Student: The target is a cyclic nucleotide-binding domain-containing protein from Chloroflexota, with this sequence: MVEMMQQLEFTGGLPPHELDKLAAIASEVQFKSGEVIFREGDLGNRVYLIVEGQVALERHVPGRGRAVILTIGPGEICGWSALFSGQWKTSDARAVGPVRTIAIVAQNLLAACEADHDLGYLIMQRVATVIAGRLKSTRLQLLDIFASEPQLARKDA

The starting design is a 65-residue minibinder: QDDDGDGSVMTYYFKLLKRAIELAAEEFKELVRAILKAEGDEDDEEIEEKAEEAKDNFEITVFAD

The two are predicted to dock like this:
Amino acid sequence: MVEMMQQLEFTGGLPPHELDKLAAIASEVQFKSGEVIFREGDLGNRVYLIVEGQVALERHVPGRGRAVILTIGPGEICGWSALFSGQWKTSDARAVGPVRTIAIVAQNLLAACEADHDLGYLIMQRVATVIAGRLKSTRLQLLDIFASEPQLARKDA
Amino acid sequence: QDDDGDGSVMTYYFKLLKRAIELAAEEFKELVRAILKAEGDEDDEEIEEKAEEAKDNFEITVFAD
């Protein structure tokens, strides 16, 4: 467990004694290709740290089916809204191929952070870094929407 | 702040973070609306629909949820 966490972006660089605390509340959970990890509207209580594979966050578009909004890969976290009181899942999460995760019950993570505010600070710092990266990604998506896509393969034929 | 009587500092910080993300999502929607309005290519109904979709996708992306 600890060695897996050391290799992942979210948990890498945490002091060994803090990784030990996280490992004590973590479980390895696997998903088969195409398996749904959680659905929009679920009251989910777990956060997932991706060890291997890809997870697609999807929304249903009426009359069209699913649209992929974001793909989460190794070292990234998904389902972390579970750390917010009363938060429901905002999208479906589906395994794109075989997925290995480290799952942590959100209340156990919050309790660990409350018992050890040094861990709490480090976790909050990493969550803020994830949010900053997600904001940047969203701004790049915005630029793509407004810019005319060069029709490199598109000729007026 | 929650009526649970819970004195959890970490729960409070995550609650503040959630509120900050929700506020950022509204600001993002307003930015999208302003950009589309300035371009002048679409009517108000289309602008509002696109701005709301952008906010929804922002929340999905940021929450990873």
């Amino acid at each position: 467990m600890v060695e897996m966490m050391q290799q992942l972006e979210f948990t890498g660089g945490l002091p060994p004694h803090e990784l030990d605390k996280l490992a004590a509340i973590a479980s390895e959970v696997q998903f088969k290709s195409g398996e749904v990890i959680f659905r929009e509207g679920d009251l989910g209580n777990r956060v997932y740290l991706i060890v291997e594979g890809q997870v697609a966050l999807e929304r249903h578009v009426p009359g069209r089916g699913r649209a992929v909004i974001l793909t989460i890969g190794p070292g990234e976290i998904c389902g972390w809204s579970a750390l917010f009181s009363g938060q429901w899942k905002t999208s479906d999460a589906r395994a794109v191929g075989p997925v290995r995760t480290i799952a942590i019950v959100a209340q156990n993570l919050l309790a660990a952070c409350e018992a050890d505010h040094d861990l709490g600070y480090l976790i909050m710092q990493r969550v803020a870094t994830v949010i900053a990266g997600r904001l940047k990604s969203t701004r790049l998506q915005l630029l793509d929407i407004f810019a005319s896509e060069p029709q490199l393969a598109r000729k007026d034929a | 702040q929650d009526d649970d009587g819970d004195g959890s500092v970490m729960t409070y910080y995550f609650k503040l973070l959630k509120r900050a993300i929700e506020l950022a999502a509204e600001e993002f929607k307003e930015l999208v609306r302003a950009i589309l309005k300035a371009e002048g290519d679409e009517d108000d109904e289309e602008i509002e629909e696109k701005a709301e979709e952008a906010k929804d996708n922002f929340e999905i992306t940021v929450f990873a949820d």

What does the site look like?

Tutor: The target's helices supply hydrophobic residues such as Trp80, Met124, Leu135 and Phe146, alongside charged Glu114 and Arg134. Arg59 sits on a strand, and Phe84, Lys89 and Thr90 lie in loops. All structures here are computed, so every effect on binding is a prediction, not a measurement.

Student: What does p.Asp65Tyr do, in the loop at the binder's C-terminus?

Tutor: It ranks about the same as the start. Neither design has a reliable placement on the target, so exchanging an acid for an aromatic ring yields no contacts to interpret. The start remains the parent sequence, the best so far.

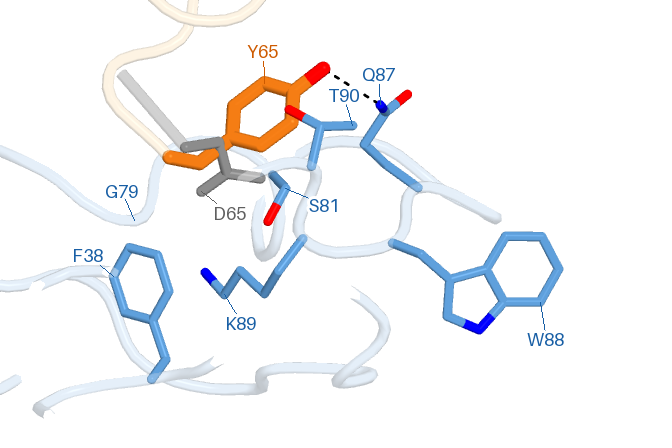
Position 65 in p.Asp65Tyr, with the old side chain gray, the new one orange, and target residues including Gly79, Ser81 and Lys89 blue. Here and below, any dashes link polar atoms that lie close in one sampled model; a bond that most other predictions lack is treated as absent in the text.

Student: And p.Val32Asn+p.Val62Phe, one mutation in each binder helix?

Tutor: The ranking hardly moves. With a polar amide in the first helix and a bulky ring in the second, the placement is still uncertain. Neither is kept.

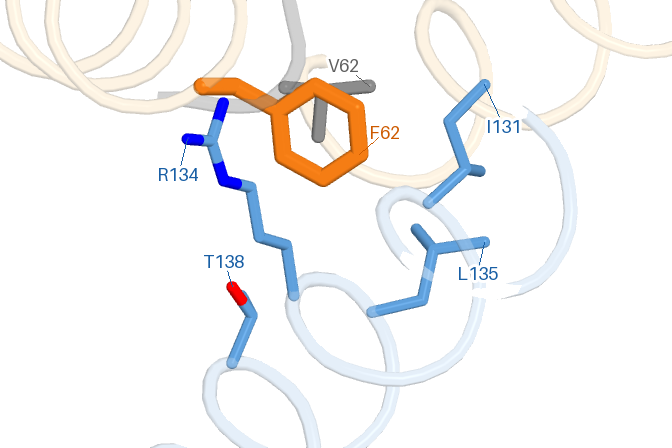
The p.Val62Phe mutation with target Ile131, Arg134, Leu135 and Thr138.

Student: What about p.Phe28Trp+p.Ile60Val?

Tutor: This variant is level with the parent sequence. It enlarges an aromatic side chain in the first helix and trims a branched one in the second, but the binder still doesn't settle on the target.

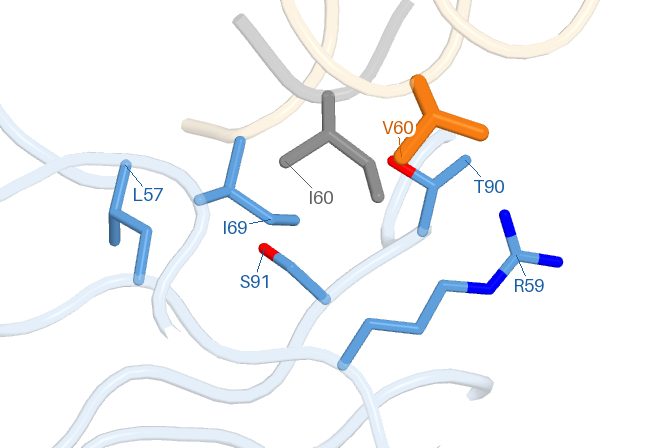
The p.Ile60Val mutation with target Leu57, Arg59, Ile69 and Thr90.

Student: How does p.Val62Asp fare?

Tutor: It ranks lower, so Val62 stays. Aspartate is costly to bury and forms helices poorly, either of which might matter. Without a dependable pose for either design, contacts can't tell us.

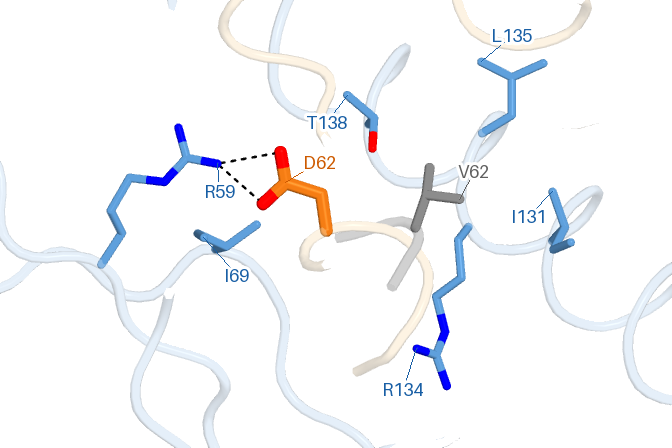
The p.Val62Asp mutation with target Ile131, Arg134, Leu135 and Thr138.

Student: Does p.Ala64Ile, in the terminal loop, change anything?

Tutor: It is about equal by the score. The extra hydrophobic bulk doesn't produce a well-defined complex, and the mutation is dropped.

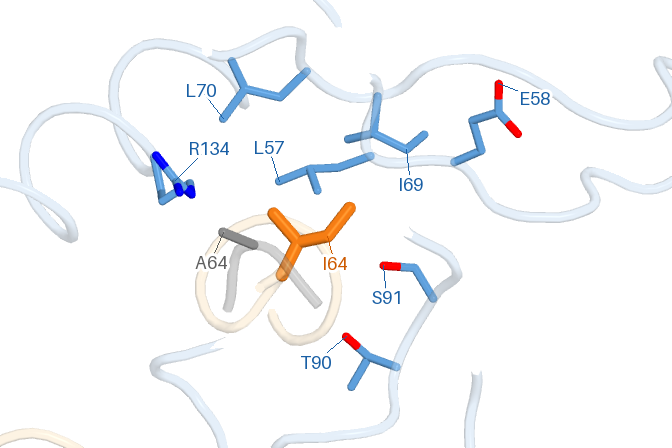
The p.Ala64Ile mutation with target Leu57, Ile69, Thr90 and Arg134.

Student: And p.Ala64Val at the same position?

Tutor: The rank is again essentially unchanged. The smaller branched side chain also leaves the pose unresolved, so alanine stays.

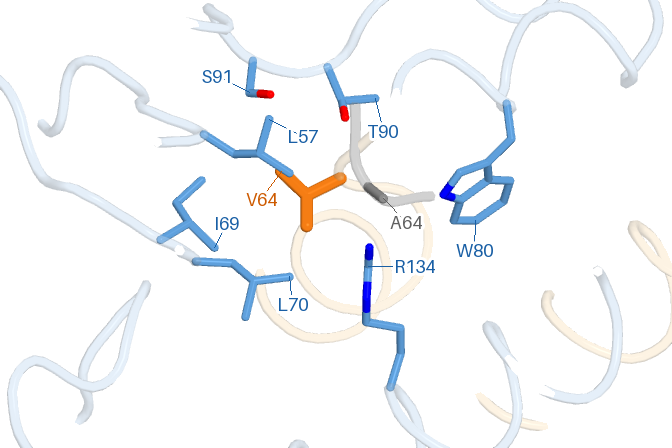
The p.Ala64Val mutation with target Leu57, Trp80, Thr90 and Arg134.

Student: What comes of p.Leu36Tyr+p.Glu39Tyr, late in the first helix?

Tutor: The pair ranks alongside the parent sequence. Tyrosines can both pack and hydrogen-bond, but these give no trustworthy placement, and the starting design carries on.

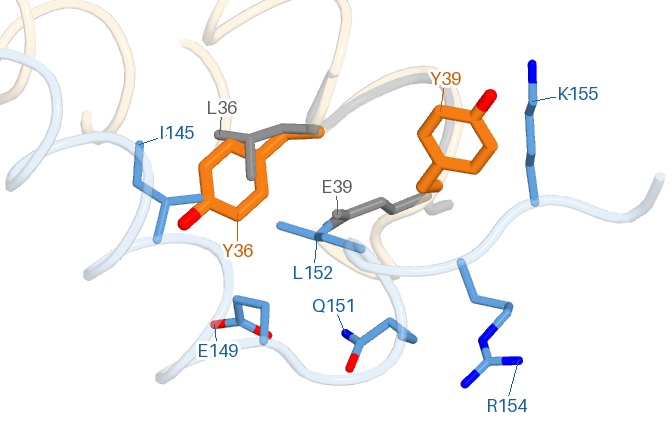
The p.Leu36Tyr+p.Glu39Tyr mutations with target Ile145, Glu149, Leu152 and Arg154, the old binder overlaid on the new pose.

Student: How about p.Ile60Leu, in the second helix?

Tutor: It ranks far higher and becomes the parent sequence. The binder now has a well-defined pose, in which Leu60 rests against target Arg59 and Thr90 and makes a backbone hydrogen bond to Thr90. Isoleucine, like the valine tried earlier alongside another mutation, branches right next to the backbone. Leucine branches farther out, which may suit both the helix and this surface. That is an inference, as there are no reliable earlier contacts to compare.

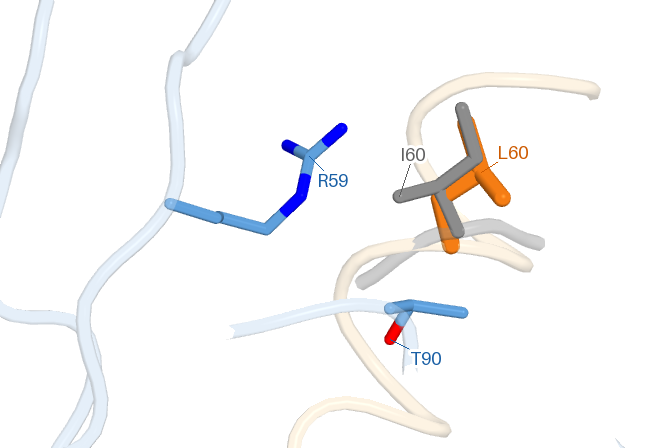
The p.Ile60Leu mutation with target Arg59 and Thr90, the old binder overlaid on the new pose.

Student: What happens with p.Phe63Trp, at the end of that helix?

Tutor: The modelled interaction gets stronger, and Trp63 is carried forward. Phe63 lies against target Trp80, Phe84 and Gln87, with a backbone hydrogen bond to Thr90. Tryptophan keeps that packing and extends it to Ser81 and Thr90. Its larger ring probably fills this partly aromatic, partly polar pocket more completely.

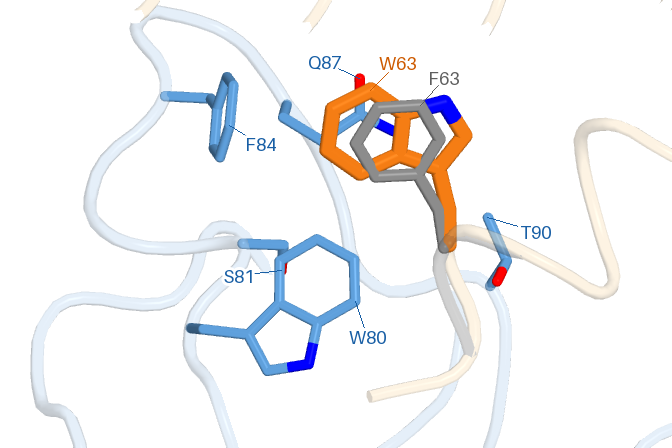
The p.Phe63Trp mutation with target Trp80, Ser81, Phe84, Gln87 and Thr90.

Student: And p.Ile35Thr, in the first helix?

Tutor: There is no real change in rank. Threonine touches target Phe146 just as isoleucine does, so this contact seems to tolerate a smaller, more polar residue. A salt bridge appears between binder Glu27 and target Arg139 without a net benefit. Ile35 stays.

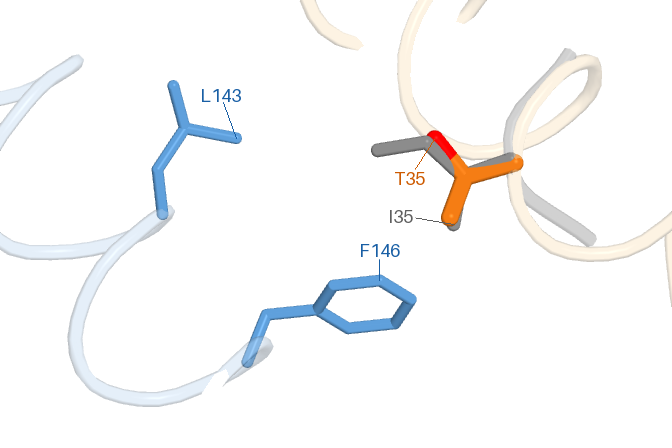
The p.Ile35Thr mutation with target Leu143 and Phe146.

Student: What does p.Phe14Leu+p.Asn57Glu do?

Tutor: This variant is superior by the score, and both mutations enter the parent sequence. In the first helix, Leu14 meets the same hydrophobic patch as phenylalanine: target Leu83, Phe84, Leu110 and Met124. In the second, binder Glu57 turns asparagine's hydrogen bond with target Arg59 into a salt bridge, and packs against target Phe146 instead of target Pro62. Binder Ile35 gains contact with target Ala147, and binder Glu53 with Phe146, while binder Leu17 loses target Met124. The charge pairing is a plausible cause, but neither mutation is tested alone.

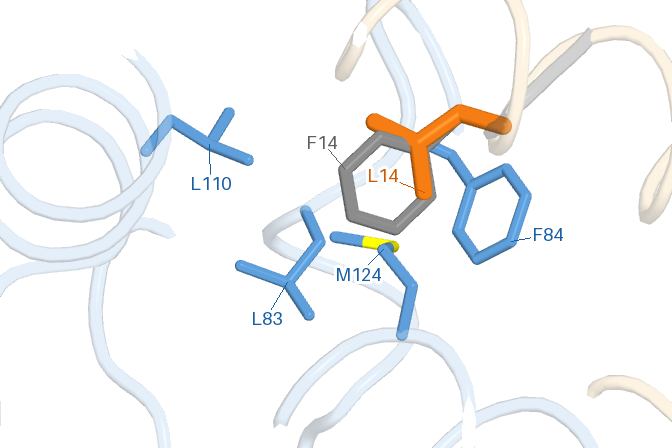
The p.Phe14Leu mutation with target Leu83, Phe84, Leu110 and Met124.

Student: What about p.Ala54Pro+p.Asp65Glu?

Tutor: The modelled interaction gets weaker, so neither is kept. Pro54 touches target Phe146 as alanine does, but proline lacks the amide hydrogen a helix needs. Asp65 nestles against target Gly79, Trp80 and Ser81, hydrogen-bonding there and forming a salt bridge with Lys89. The longer Glu65 keeps backbone bonds to that stretch but pairs with Arg134 instead, and reaches target Leu57 and Ile72, hydrophobic company for an acid.

Elsewhere, binder Ile21 and Ala64 gain contacts with target Trp80 and Ser91 respectively, while binder Ile35, Glu53 and Trp63 lose their packing on target Ala147, Phe146 and Thr90. A strained helix, a shifted terminus or both could be responsible.

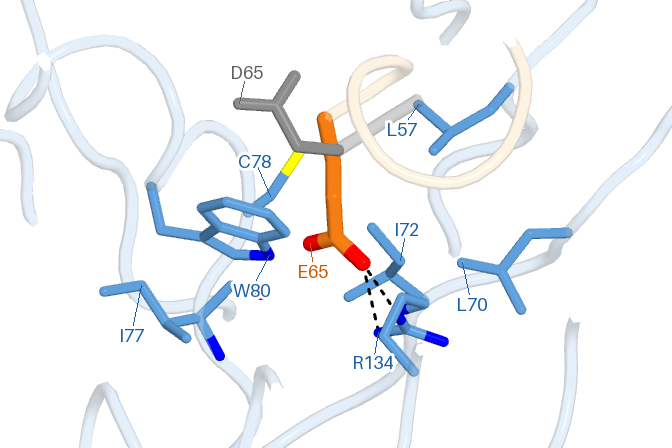
The p.Asp65Glu mutation with target Leu57, Ile72, Trp80 and Arg134.

Student: How does p.Lys18Arg, in the first helix, compare?

Tutor: It is roughly tied with the parent sequence, which stays. Both side chains lie on target Phe84, and arginine adds hydrogen bonds to Gln87 and the backbone of Ser85. These may do little more than replace bonds to water.

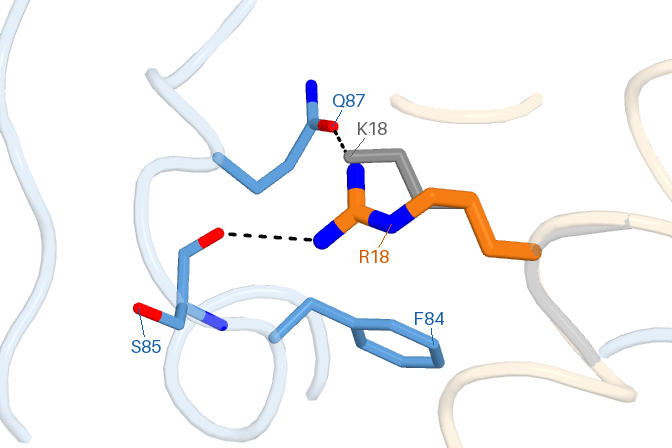
The p.Lys18Arg mutation with target Phe84, Ser85 and Gln87.

Student: And p.Ser8Asn, in the loop before the first helix?

Tutor: The modelled interaction holds steady. Serine hydrogen-bonds to target Glu114, whereas asparagine simply leans on it, suggesting that this bond isn't essential. Ser8 is retained.

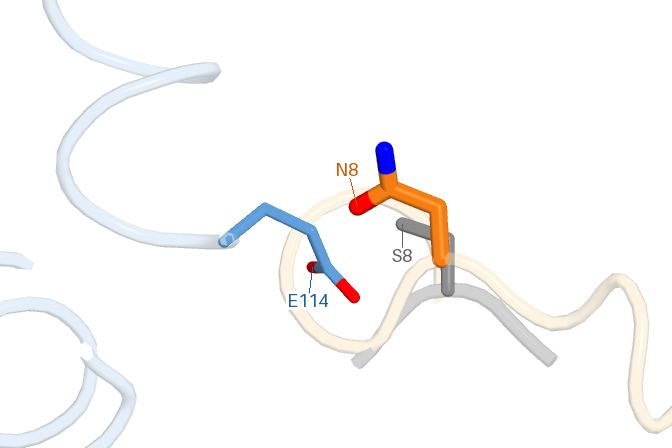
The p.Ser8Asn mutation with target Glu114.

Student: What is the effect of p.Asp3Pro, near the N-terminus?

Tutor: It makes no appreciable difference to the rank and is left out. Neither residue has a lasting contact with the target, which probably explains why losing a charge and stiffening the loop matter so little.

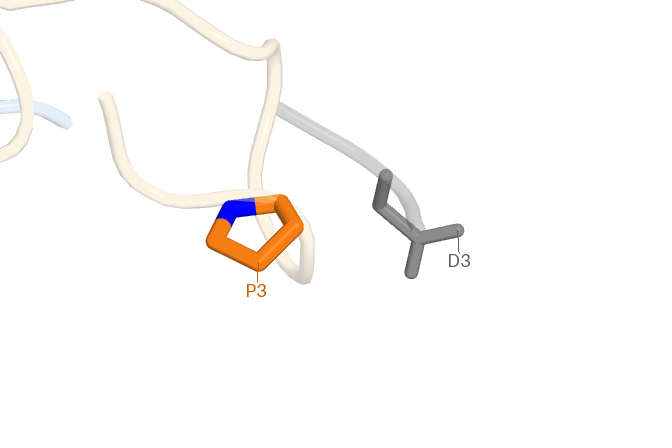
The p.Asp3Pro mutation, the old binder overlaid on the new pose, with no target residue close enough to draw.

Student: How does p.Val9Phe do, at the start of the first helix?

Tutor: It ranks much the same, and Val9 stays. Phenylalanine preserves the backbone hydrogen bond to target Glu114 and the packing on His117, and also reaches Gly120 and Tyr121. Meanwhile, contact with target Leu110 passes from binder Leu14 to Met10. The contacts don't explain why the broader coverage brings no gain.

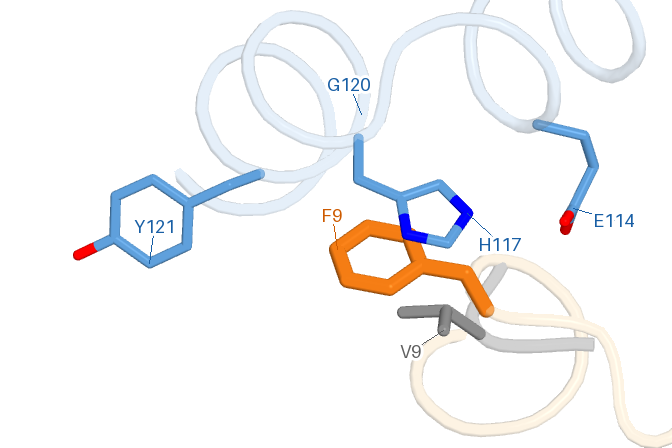
The p.Val9Phe mutation with target Glu114, His117, Gly120 and Tyr121.

Student: Which design is best overall?

Tutor: The one carrying p.Phe14Leu+p.Asn57Glu+p.Ile60Leu+p.Phe63Trp, which ranks far above the start and has a confidently predicted interface. Its sequence is: QDDDGDGSVMTYYLKLLKRAIELAAEEFKELVRAILKAEGDEDDEEIEEKAEEAKDEFELTVWAD

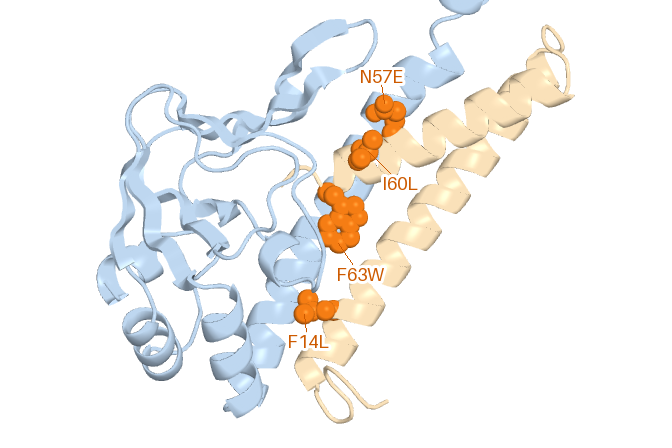
The final complex, with the target pale blue, the binder pale orange, and side chains that differ from the start as orange spheres.

Student: So what does this target want from a binder?

Tutor: The predictions favor a hydrophobic face on the first helix. Binder Met10, Leu14 and Leu17 cover the patch around target Phe84 and Met124, while Ile21, Phe28, Val32 and Ile35 follow the target helix from Ile131 to Ala147. From the second helix, binder Phe58 and Val62 add nonpolar packing on target Leu135 and Thr138.

The clearest preferences are leucine at binder position 60, against target Arg59 and Thr90, and tryptophan at 63, against target Trp80 and Phe84. Glutamate at binder position 57, pairing with target Arg59, is favored jointly with Leu14. Binder Asp65 offers a short acid that fits target Ser81 and Lys89.

The predictions argue against aspartate at binder position 62, and against combining proline at 54 with glutamate at 65. Extra contacts alone, as with binder Arg18 or Phe9, bring no predicted advantage.